# Fitting a minibinder to an ESAT-6-like protein

The surface this binder covers runs along the helices of an ESAT-6-like protein from Pseudonocardia. It is a long, largely hydrophobic stretch, with polar and charged side chains scattered among its leucines, isoleucines and tyrosines. The binder lays three helices against it.

Target sequence: MDTMFYQYEQIEEALAAMKRSAQALQDETSQLRSAVQQLFGADFVGASAEQYNTTANELQQQLQAKNQYIDDLHRQVMDSMQRMQASDRAGVNAF

Starting binder, 88 residues: KKKKKKKKKSKKASKIFDIADRMGWLQREFYENARRVFRTVLGGLDDDDDDFSSDISTLANKILSTMVAAAIDDIETMRDFFRKALRD

Predicted complex (target, then binder):
Amino acid sequence: MDTMFYQYEQIEEALAAMKRSAQALQDETSQLRSAVQQLFGADFVGASAEQYNTTANELQQQLQAKNQYIDDLHRQVMDSMQRMQASDRAGVNAF
Amino acid sequence: KKKKKKKKKSKKASKIFDIADRMGWLQREFYENARRVFRTVLGGLDDDDDDFSSDISTLANKILSTMVAAAIDDIETMRDFFRKALRD
């Protein structure tokens, strides 16, 4: 029957790993865009190129939003843990 | 000589697919850690009925489901687009 701190620690570790994966995905998307430009060069034009650029932009924007959501969730988890710790100390706060 | 030029273009295309494969691995890793958050939160519900368990479970579950589903779809779309583009 162990501690809520263990659960908070597990959640924090998983959120940090999710953030690292999302940041690495942003980096790989940029590498992919560069590799496509190197392969096609001036031949990367027209409707197919426009569709690709739109999809790549949308992916990068969604990865940025996910990083912000992970940061917000991490903050809320830490705030919840601090509230729980304060509640425990108020319970033992006697003369 | 012409064969060498075609083989060189094929190697550049292979680099693009290698990057897409790494993106697939990163996406799966993201998803597995998202499942870990979900399982840990459910384990906390088994303990007590604290406000912590209810609030954290609801928030994490909402964000987790949305993030995992959206990331998977976008990456698969990008891989399919490159397969079509490389046929040209």

Every effect here comes from comparing predicted complexes, so structures and outcomes alike are computed rather than measured. Each mutant carries one or more swaps in the binder and is judged against the incumbent, the best design so far, from which it is made.

## 1. I19K and F52I

Q: Binder Ile19 rests on target Glu28, Gln31 and Leu32, and binder Phe52 on target Tyr8. Is it true that I19K with F52I would leave predicted binding unaffected?

A: No, binding is predicted to drop, and the incumbent stays. The mutant cannot be placed reliably on the target. Losing hydrophobic contact at either site could be responsible.

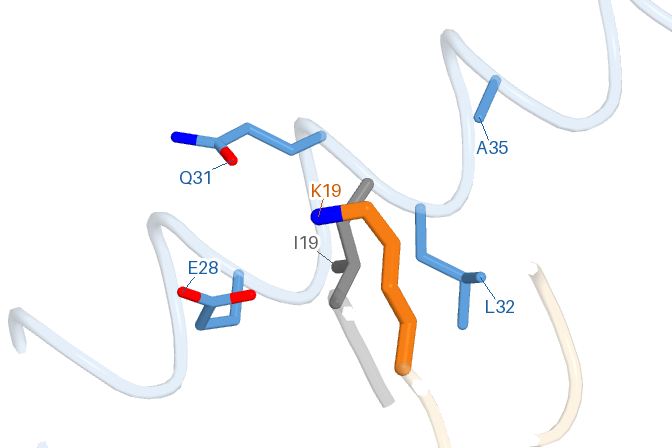
I19K, with the old side chain in gray, the new one in orange, and target Glu28, Gln31, Leu32 and Ala35 in blue. These views use one predicted model apiece and draw its polar contacts as dashes; the discussion ignores those that don't recur across predictions.

## 2. A71I and F81Y

Q: Binder Ala71 grazes target Lys66, while binder Phe81 lies against target Ser48, Gln51 and Tyr52. Could A71I with F81Y give a tighter predicted hold?

A: No, the modelled hold stays similar, and neither swap is kept. Ile71 reaches target Leu63 and Lys66. Tyr81 hydrogen-bonds to target Gln51 and still meets Tyr52, but leaves Ser48. The added contacts bring no evident net benefit.

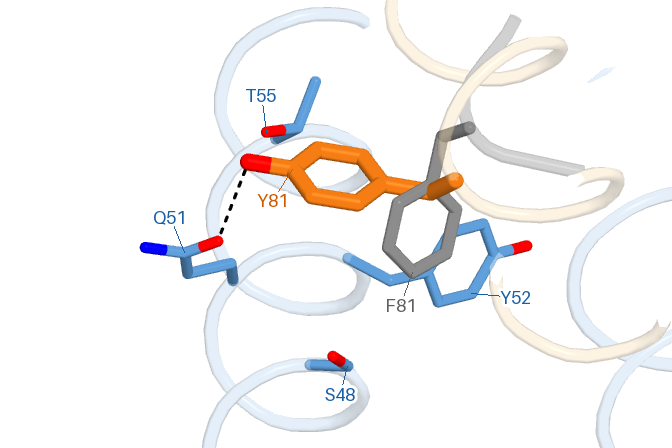
F81Y beside target Ser48, Gln51, Tyr52 and Thr55.

## 3. F30S

Q: Phe30, in the binder's first helix, presses on target Met18 and Ser21. Is the F30S mutant expected to hold on as well as before?

A: No, it is predicted to hold on less well and is set aside. No dependable arrangement of the complex emerges. Serine is probably too small and polar to cover the patch around target Met18.

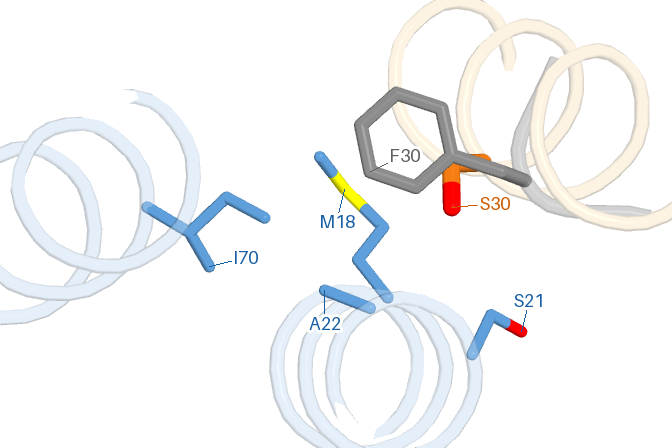
F30S beside target Met18, Ser21, Ala22 and Ile70.

## 4. V41F and D47P

Q: Binder Val41 touches target Ile11, and Asp47, in a binder loop, brushes target Met4. If we make V41F and D47P, do we lose predicted affinity?

A: No, computed affinity is about the same, and the incumbent stands. Phe41 still meets target Ile11, while Pro47 makes no lasting contact. The larger ring apparently finds nothing extra to cover.

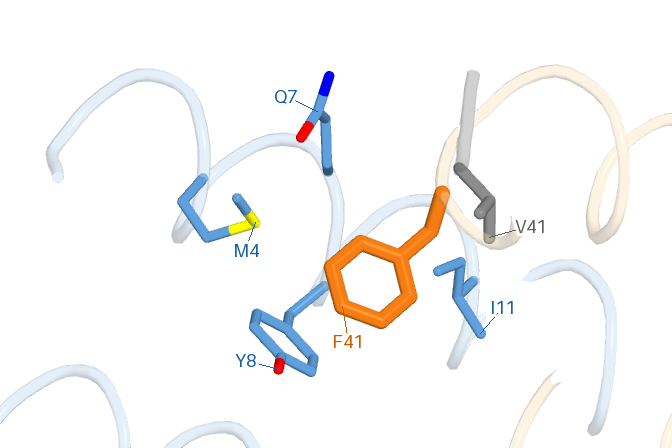
V41F near target Met4, Gln7, Tyr8 and Ile11.

## 5. F30M

Q: Binder Phe30 sits against target Met18 and Ser21. Is it true that F30M would leave predicted binding unaffected?

A: Yes, it is essentially unaffected in the model, so Phe30 stays. Met30 contacts target Ser21 and Ala22. Given the serine result, this suggests the site needs hydrophobic bulk but can do without a ring.

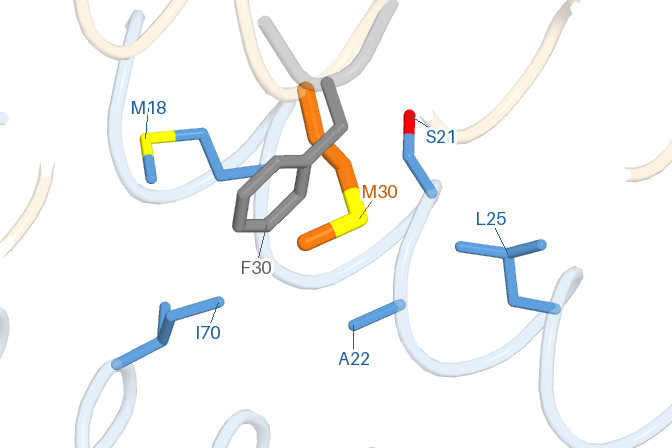
F30M among target Met18, Ser21, Ala22, Leu25 and Ile70.

## 6. M23F

Q: Met23, in the binder's first helix, lies on target Leu25 and Glu28. Could M23F tighten the predicted hold?

A: No, the computed hold is looser, and the swap is dropped. The mutant's position on the target is uncertain. A broad, rigid ring may not fit where methionine can bend.

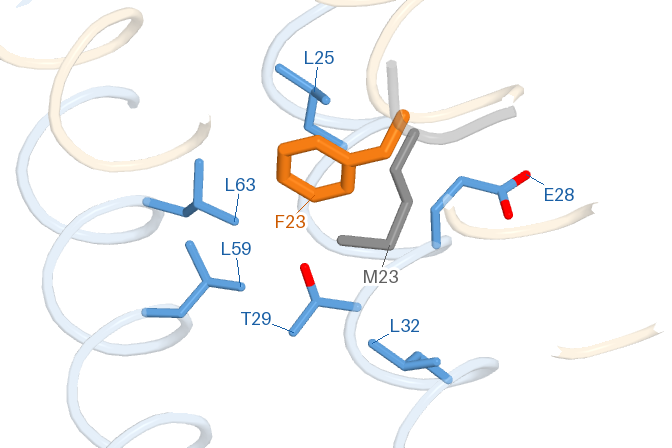
M23F with target Leu25, Glu28, Thr29, Leu32, Leu59 and Leu63.

## 7. M23Y and F81L

Q: Binder Met23 meets target Leu25 and Glu28, and binder Phe81 meets target Ser48, Gln51 and Tyr52. With M23Y and F81L, does the modelled binder still hold on as well?

A: No, it is predicted to hold on less well, and neither swap survives. There is no trustworthy model of its contacts. Another ring at position 23 is a plausible cause, though shrinking residue 81 may also cost something.

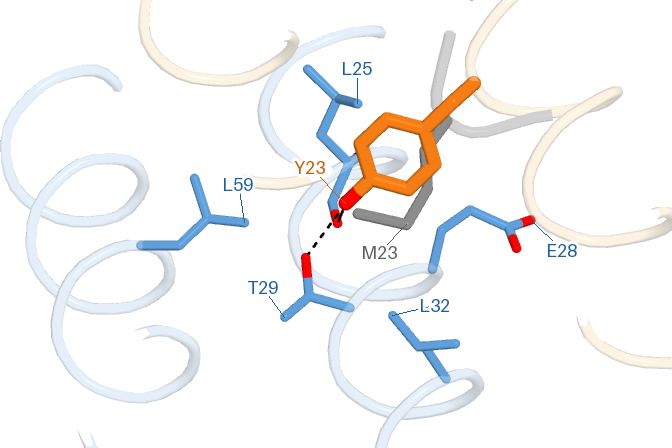
M23Y with target Leu25, Glu28, Thr29, Leu32 and Leu59.

## 8. I56P

Q: Ile56, in the binder's second helix, leans on target Val77. If we make I56P, do we lose predicted affinity?

A: Yes, computed affinity falls, so Ile56 remains. The mutant settles into no clear position. Proline lacks the backbone hydrogen that helices use for bonding, so it probably disturbs this helix.

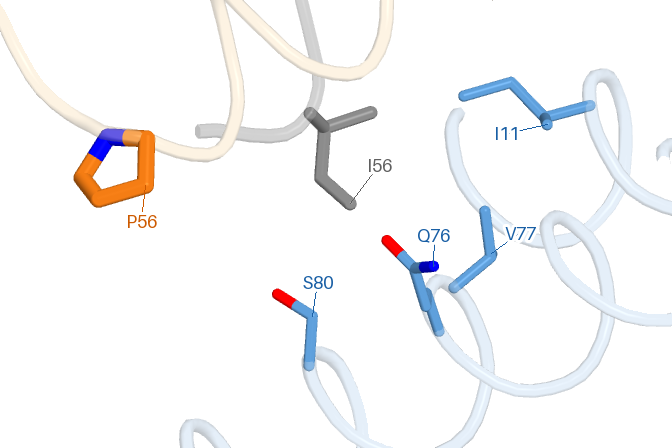
I56P, laid onto the earlier design's pose, near target Ile11, Gln76, Val77 and Ser80.

## 9. M67I

Q: Met67, in a binder loop, touches target Lys66 and Ile70. Is it true that M67I would leave predicted binding unaffected?

A: Yes, modelled binding is much the same, and the incumbent stays. Ile67 keeps target Lys66 and trades Ile70 for Tyr69, which looks like an even exchange of hydrophobic contact.

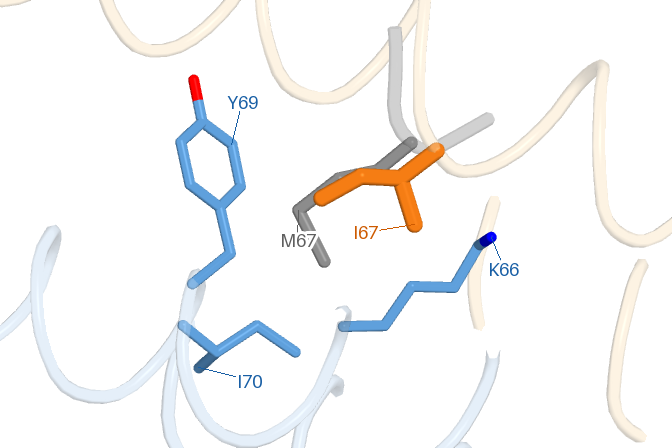
M67I beside target Lys66, Tyr69 and Ile70.

## 10. A20F

Q: Ala20, in the binder's first helix, has no consistent contact with the target. Could A20F give a tighter predicted hold?

A: Yes, the computed hold is tighter, and this mutant becomes the incumbent. Phe20 reaches target Leu32, probably covering hydrophobic surface that alanine is too short to touch. Other contacts shift too: binder Ile16 leaves that leucine, and binder Phe30 gains target Lys66.

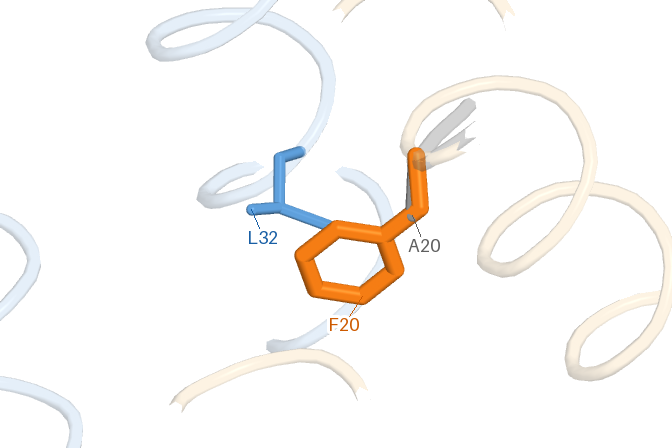
A20F next to target Leu32.

## 11. E29P

Q: Glu29, within the binder's first helix, hydrogen-bonds to target Ser21. Is the E29P mutant expected to hold on as well as before?

A: No, it is predicted to hold on far less well and is discarded. No reliable placement emerges. Proline cannot make that hydrogen bond, and it probably distorts the helix that carries much of the interface.

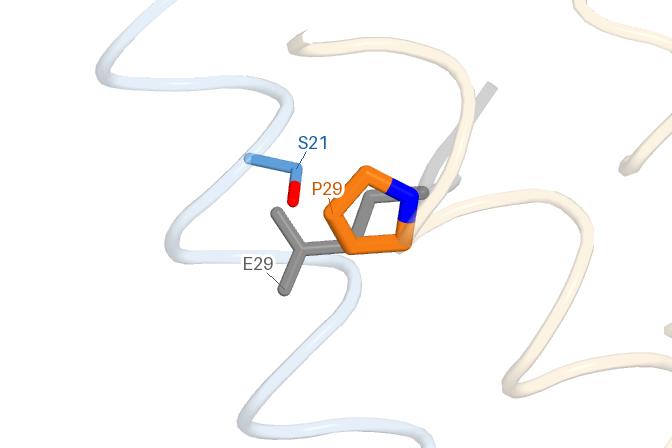
E29P next to target Ser21.

## 12. Q27M and D47A

Q: Binder Gln27, in the first helix, only skims target Leu25, as binder Asp47 does target Gln7. If we make Q27M and D47A, do we lose predicted affinity?

A: No, predicted affinity rises, and both swaps join the incumbent. Met27 settles against target Leu25. Ala47 has no stable contact, though nearby binder Leu45 gains target Tyr8. Pairing methionine with leucine plausibly helps, but the loop change may contribute too.

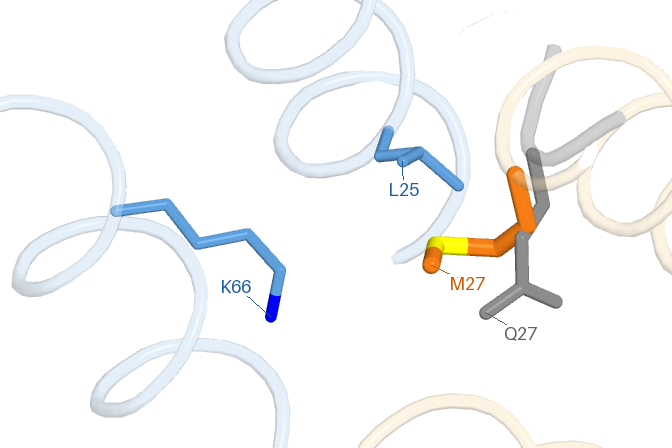
Q27M with target Leu25 and Lys66.

## 13. M23L and F30L

Q: Binder Met23 contacts target Leu25 and Glu28, while binder Phe30 now spans target Met18, Ser21, Lys66 and Ile70. Is it true that M23L with F30L would leave predicted binding unaffected?

A: Yes, computed binding is essentially unchanged, and neither swap is adopted. Of those target partners, Leu23 keeps only Glu28 and Leu30 only Met18. Leucine seems to supply enough hydrophobic bulk despite its shorter reach.

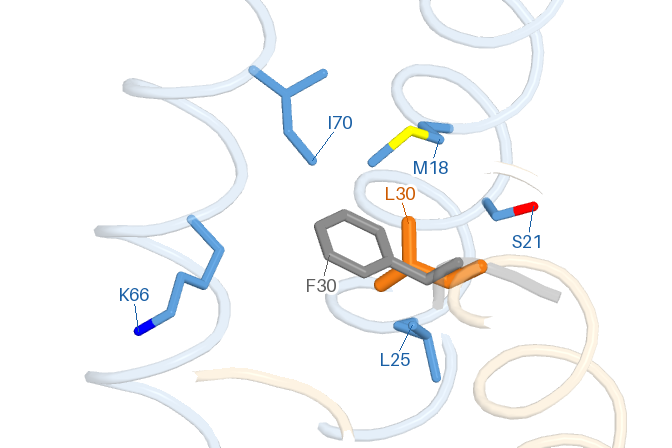
F30L among target Met18, Ser21, Leu25, Lys66 and Ile70.

## 14. G44N and M67D

Q: In the binder's loops, Gly44 brushes target Met4 and Gln7, while Met67 touches target Lys66 and Tyr69, with a backbone hydrogen bond to the lysine. Could G44N with M67D tighten the predicted hold?

A: Yes, the modelled hold tightens, and both swaps are carried forward. Asp67 forms a salt bridge with target Lys66 and touches Gln62, whereas Asn44 only grazes target Gln7 and Met84. The charge pairing is an attractive explanation, but neither swap is tested alone.

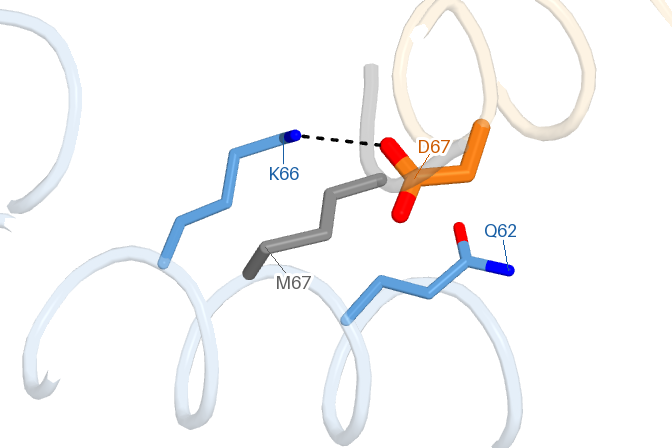
M67D near target Gln62 and Lys66, with the old binder laid onto the new pose.

## 15. F30L

Q: Binder Phe30 now nestles among target Met18, Ser21, Ala22, Lys66 and Ile70. With F30L alone, does the modelled binder still hold on as well?

A: Yes, it is predicted to hold on about as well, and the incumbent keeps Phe30. Leu30 retains target Met18 and Ala22, and binder Ile63 also reaches that methionine. Again, a sizeable nonpolar side chain appears sufficient.

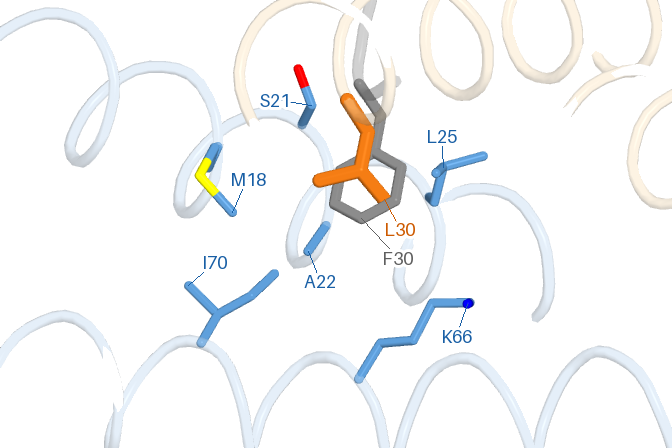
F30L with target Met18, Ser21, Ala22, Leu25, Lys66 and Ile70.

## 16. M23K

Q: In the incumbent, binder Met23 rests on target Glu28. If we make M23K, do we lose predicted affinity?

A: No, we gain it in the model, and the mutant takes over as incumbent. Lys23 hydrogen-bonds to target Thr29 and lies against Leu32. Binder Phe20 also gains target Tyr52, and binder Met27 gains target Leu63. Lysine may suit this spot because it is slender and flexible like methionine, yet ends in a hydrogen-bond donor.

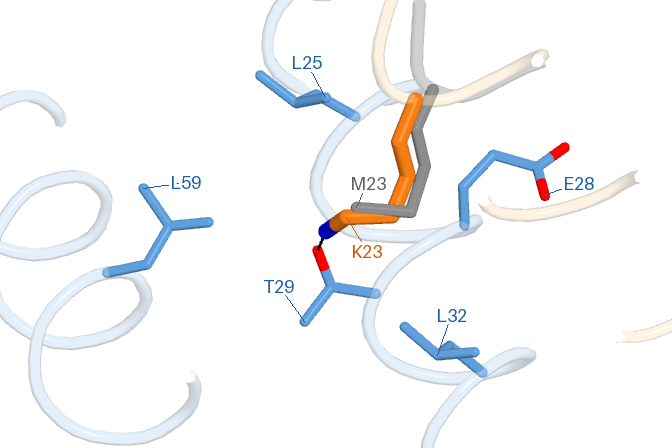
M23K among target Leu25, Glu28, Thr29, Leu32 and Leu59.

## 17. V41I and L59T

Q: Binder Val41 meets target Ile11 and Val77, and Leu59, in the binder's second helix, covers target Tyr69, Asp72 and Leu73. Is it true that V41I with L59T would leave predicted binding unaffected?

A: No, predicted binding drops sharply, and both swaps are rejected. Ile41 adds target Leu73. Thr59 keeps that leucine and hydrogen-bonds to target Gln76, but loses Tyr69 and Asp72. Binder Leu45 also leaves target Ser80 and Met81. Lost hydrophobic cover at position 59, crowding at position 41, or both could explain the fall.

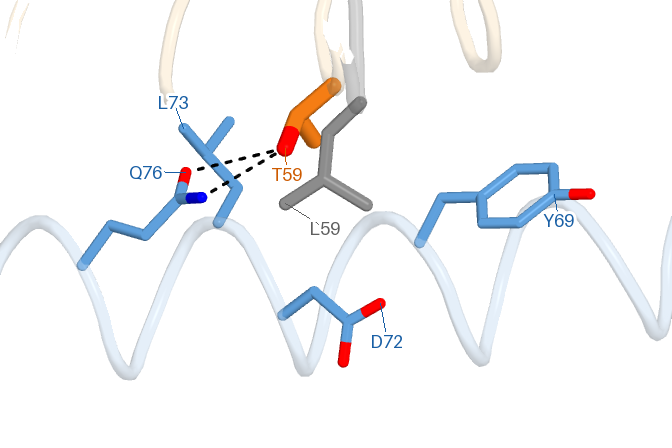
L59T beside target Tyr69, Asp72, Leu73 and Gln76.

## What this target wants

The best design overall is mutant 16, which is predicted to bind far better than the starting binder. It carries A20F, M23K, Q27M, G44N, D47A and M67D.

Final binder: KKKKKKKKKSKKASKIFDIFDRKGWLMREFYENARRVFRTVLGNLDADDDDFSSDISTLANKILSTDVAAAIDDIETMRDFFRKALRD

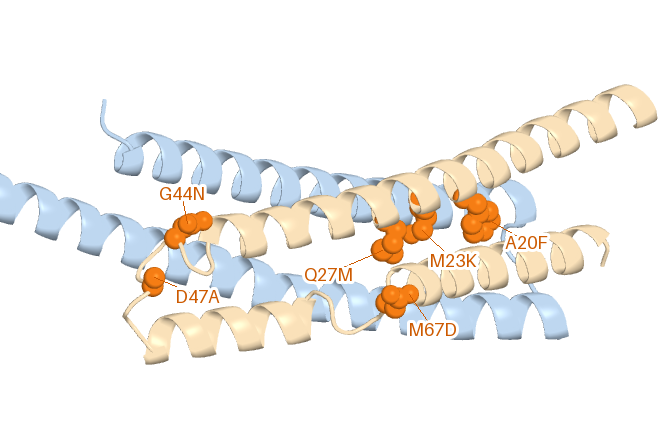
The whole final complex, with the target in pale blue, the binder in pale orange, and side chains that differ from the start as orange spheres.

The predictions favor a long hydrophobic face on unbroken helices. In the binder's first helix, Ile16, Ile19, Phe20, Leu26, Met27, Phe30, Val37 and Val41 follow the target from Leu39 to Ile11. Binder Leu45, Phe52, Leu59 and Ile63 cover the target's stretch from Lys66 to Met84, while binder Met78, Phe81 and Phe82 surround target Tyr52. Many of these assignments rest on modelled contacts alone.

At binder position 20, the predictions prefer phenylalanine to alanine, apparently for its reach to target Leu32. Position 30 calls for nonpolar bulk, with phenylalanine, methionine and leucine serving about equally. Position 23 does best with lysine, which can both lie against target Leu32 and hydrogen-bond to Thr29.

Binder Met27 and Asp67 are favored more tentatively, since each arrives with a second swap. The salt bridge from Asp67 to target Lys66 is also not among the final design's main contacts.

The predictions argue against proline at helical binder positions 29 and 56, serine at 30 and aromatic rings at 23. They also disfavor I19K with F52I, and especially V41I with L59T. An added hydrogen bond is no guarantee of better predicted binding, so it should be weighed against any packing given up to make it.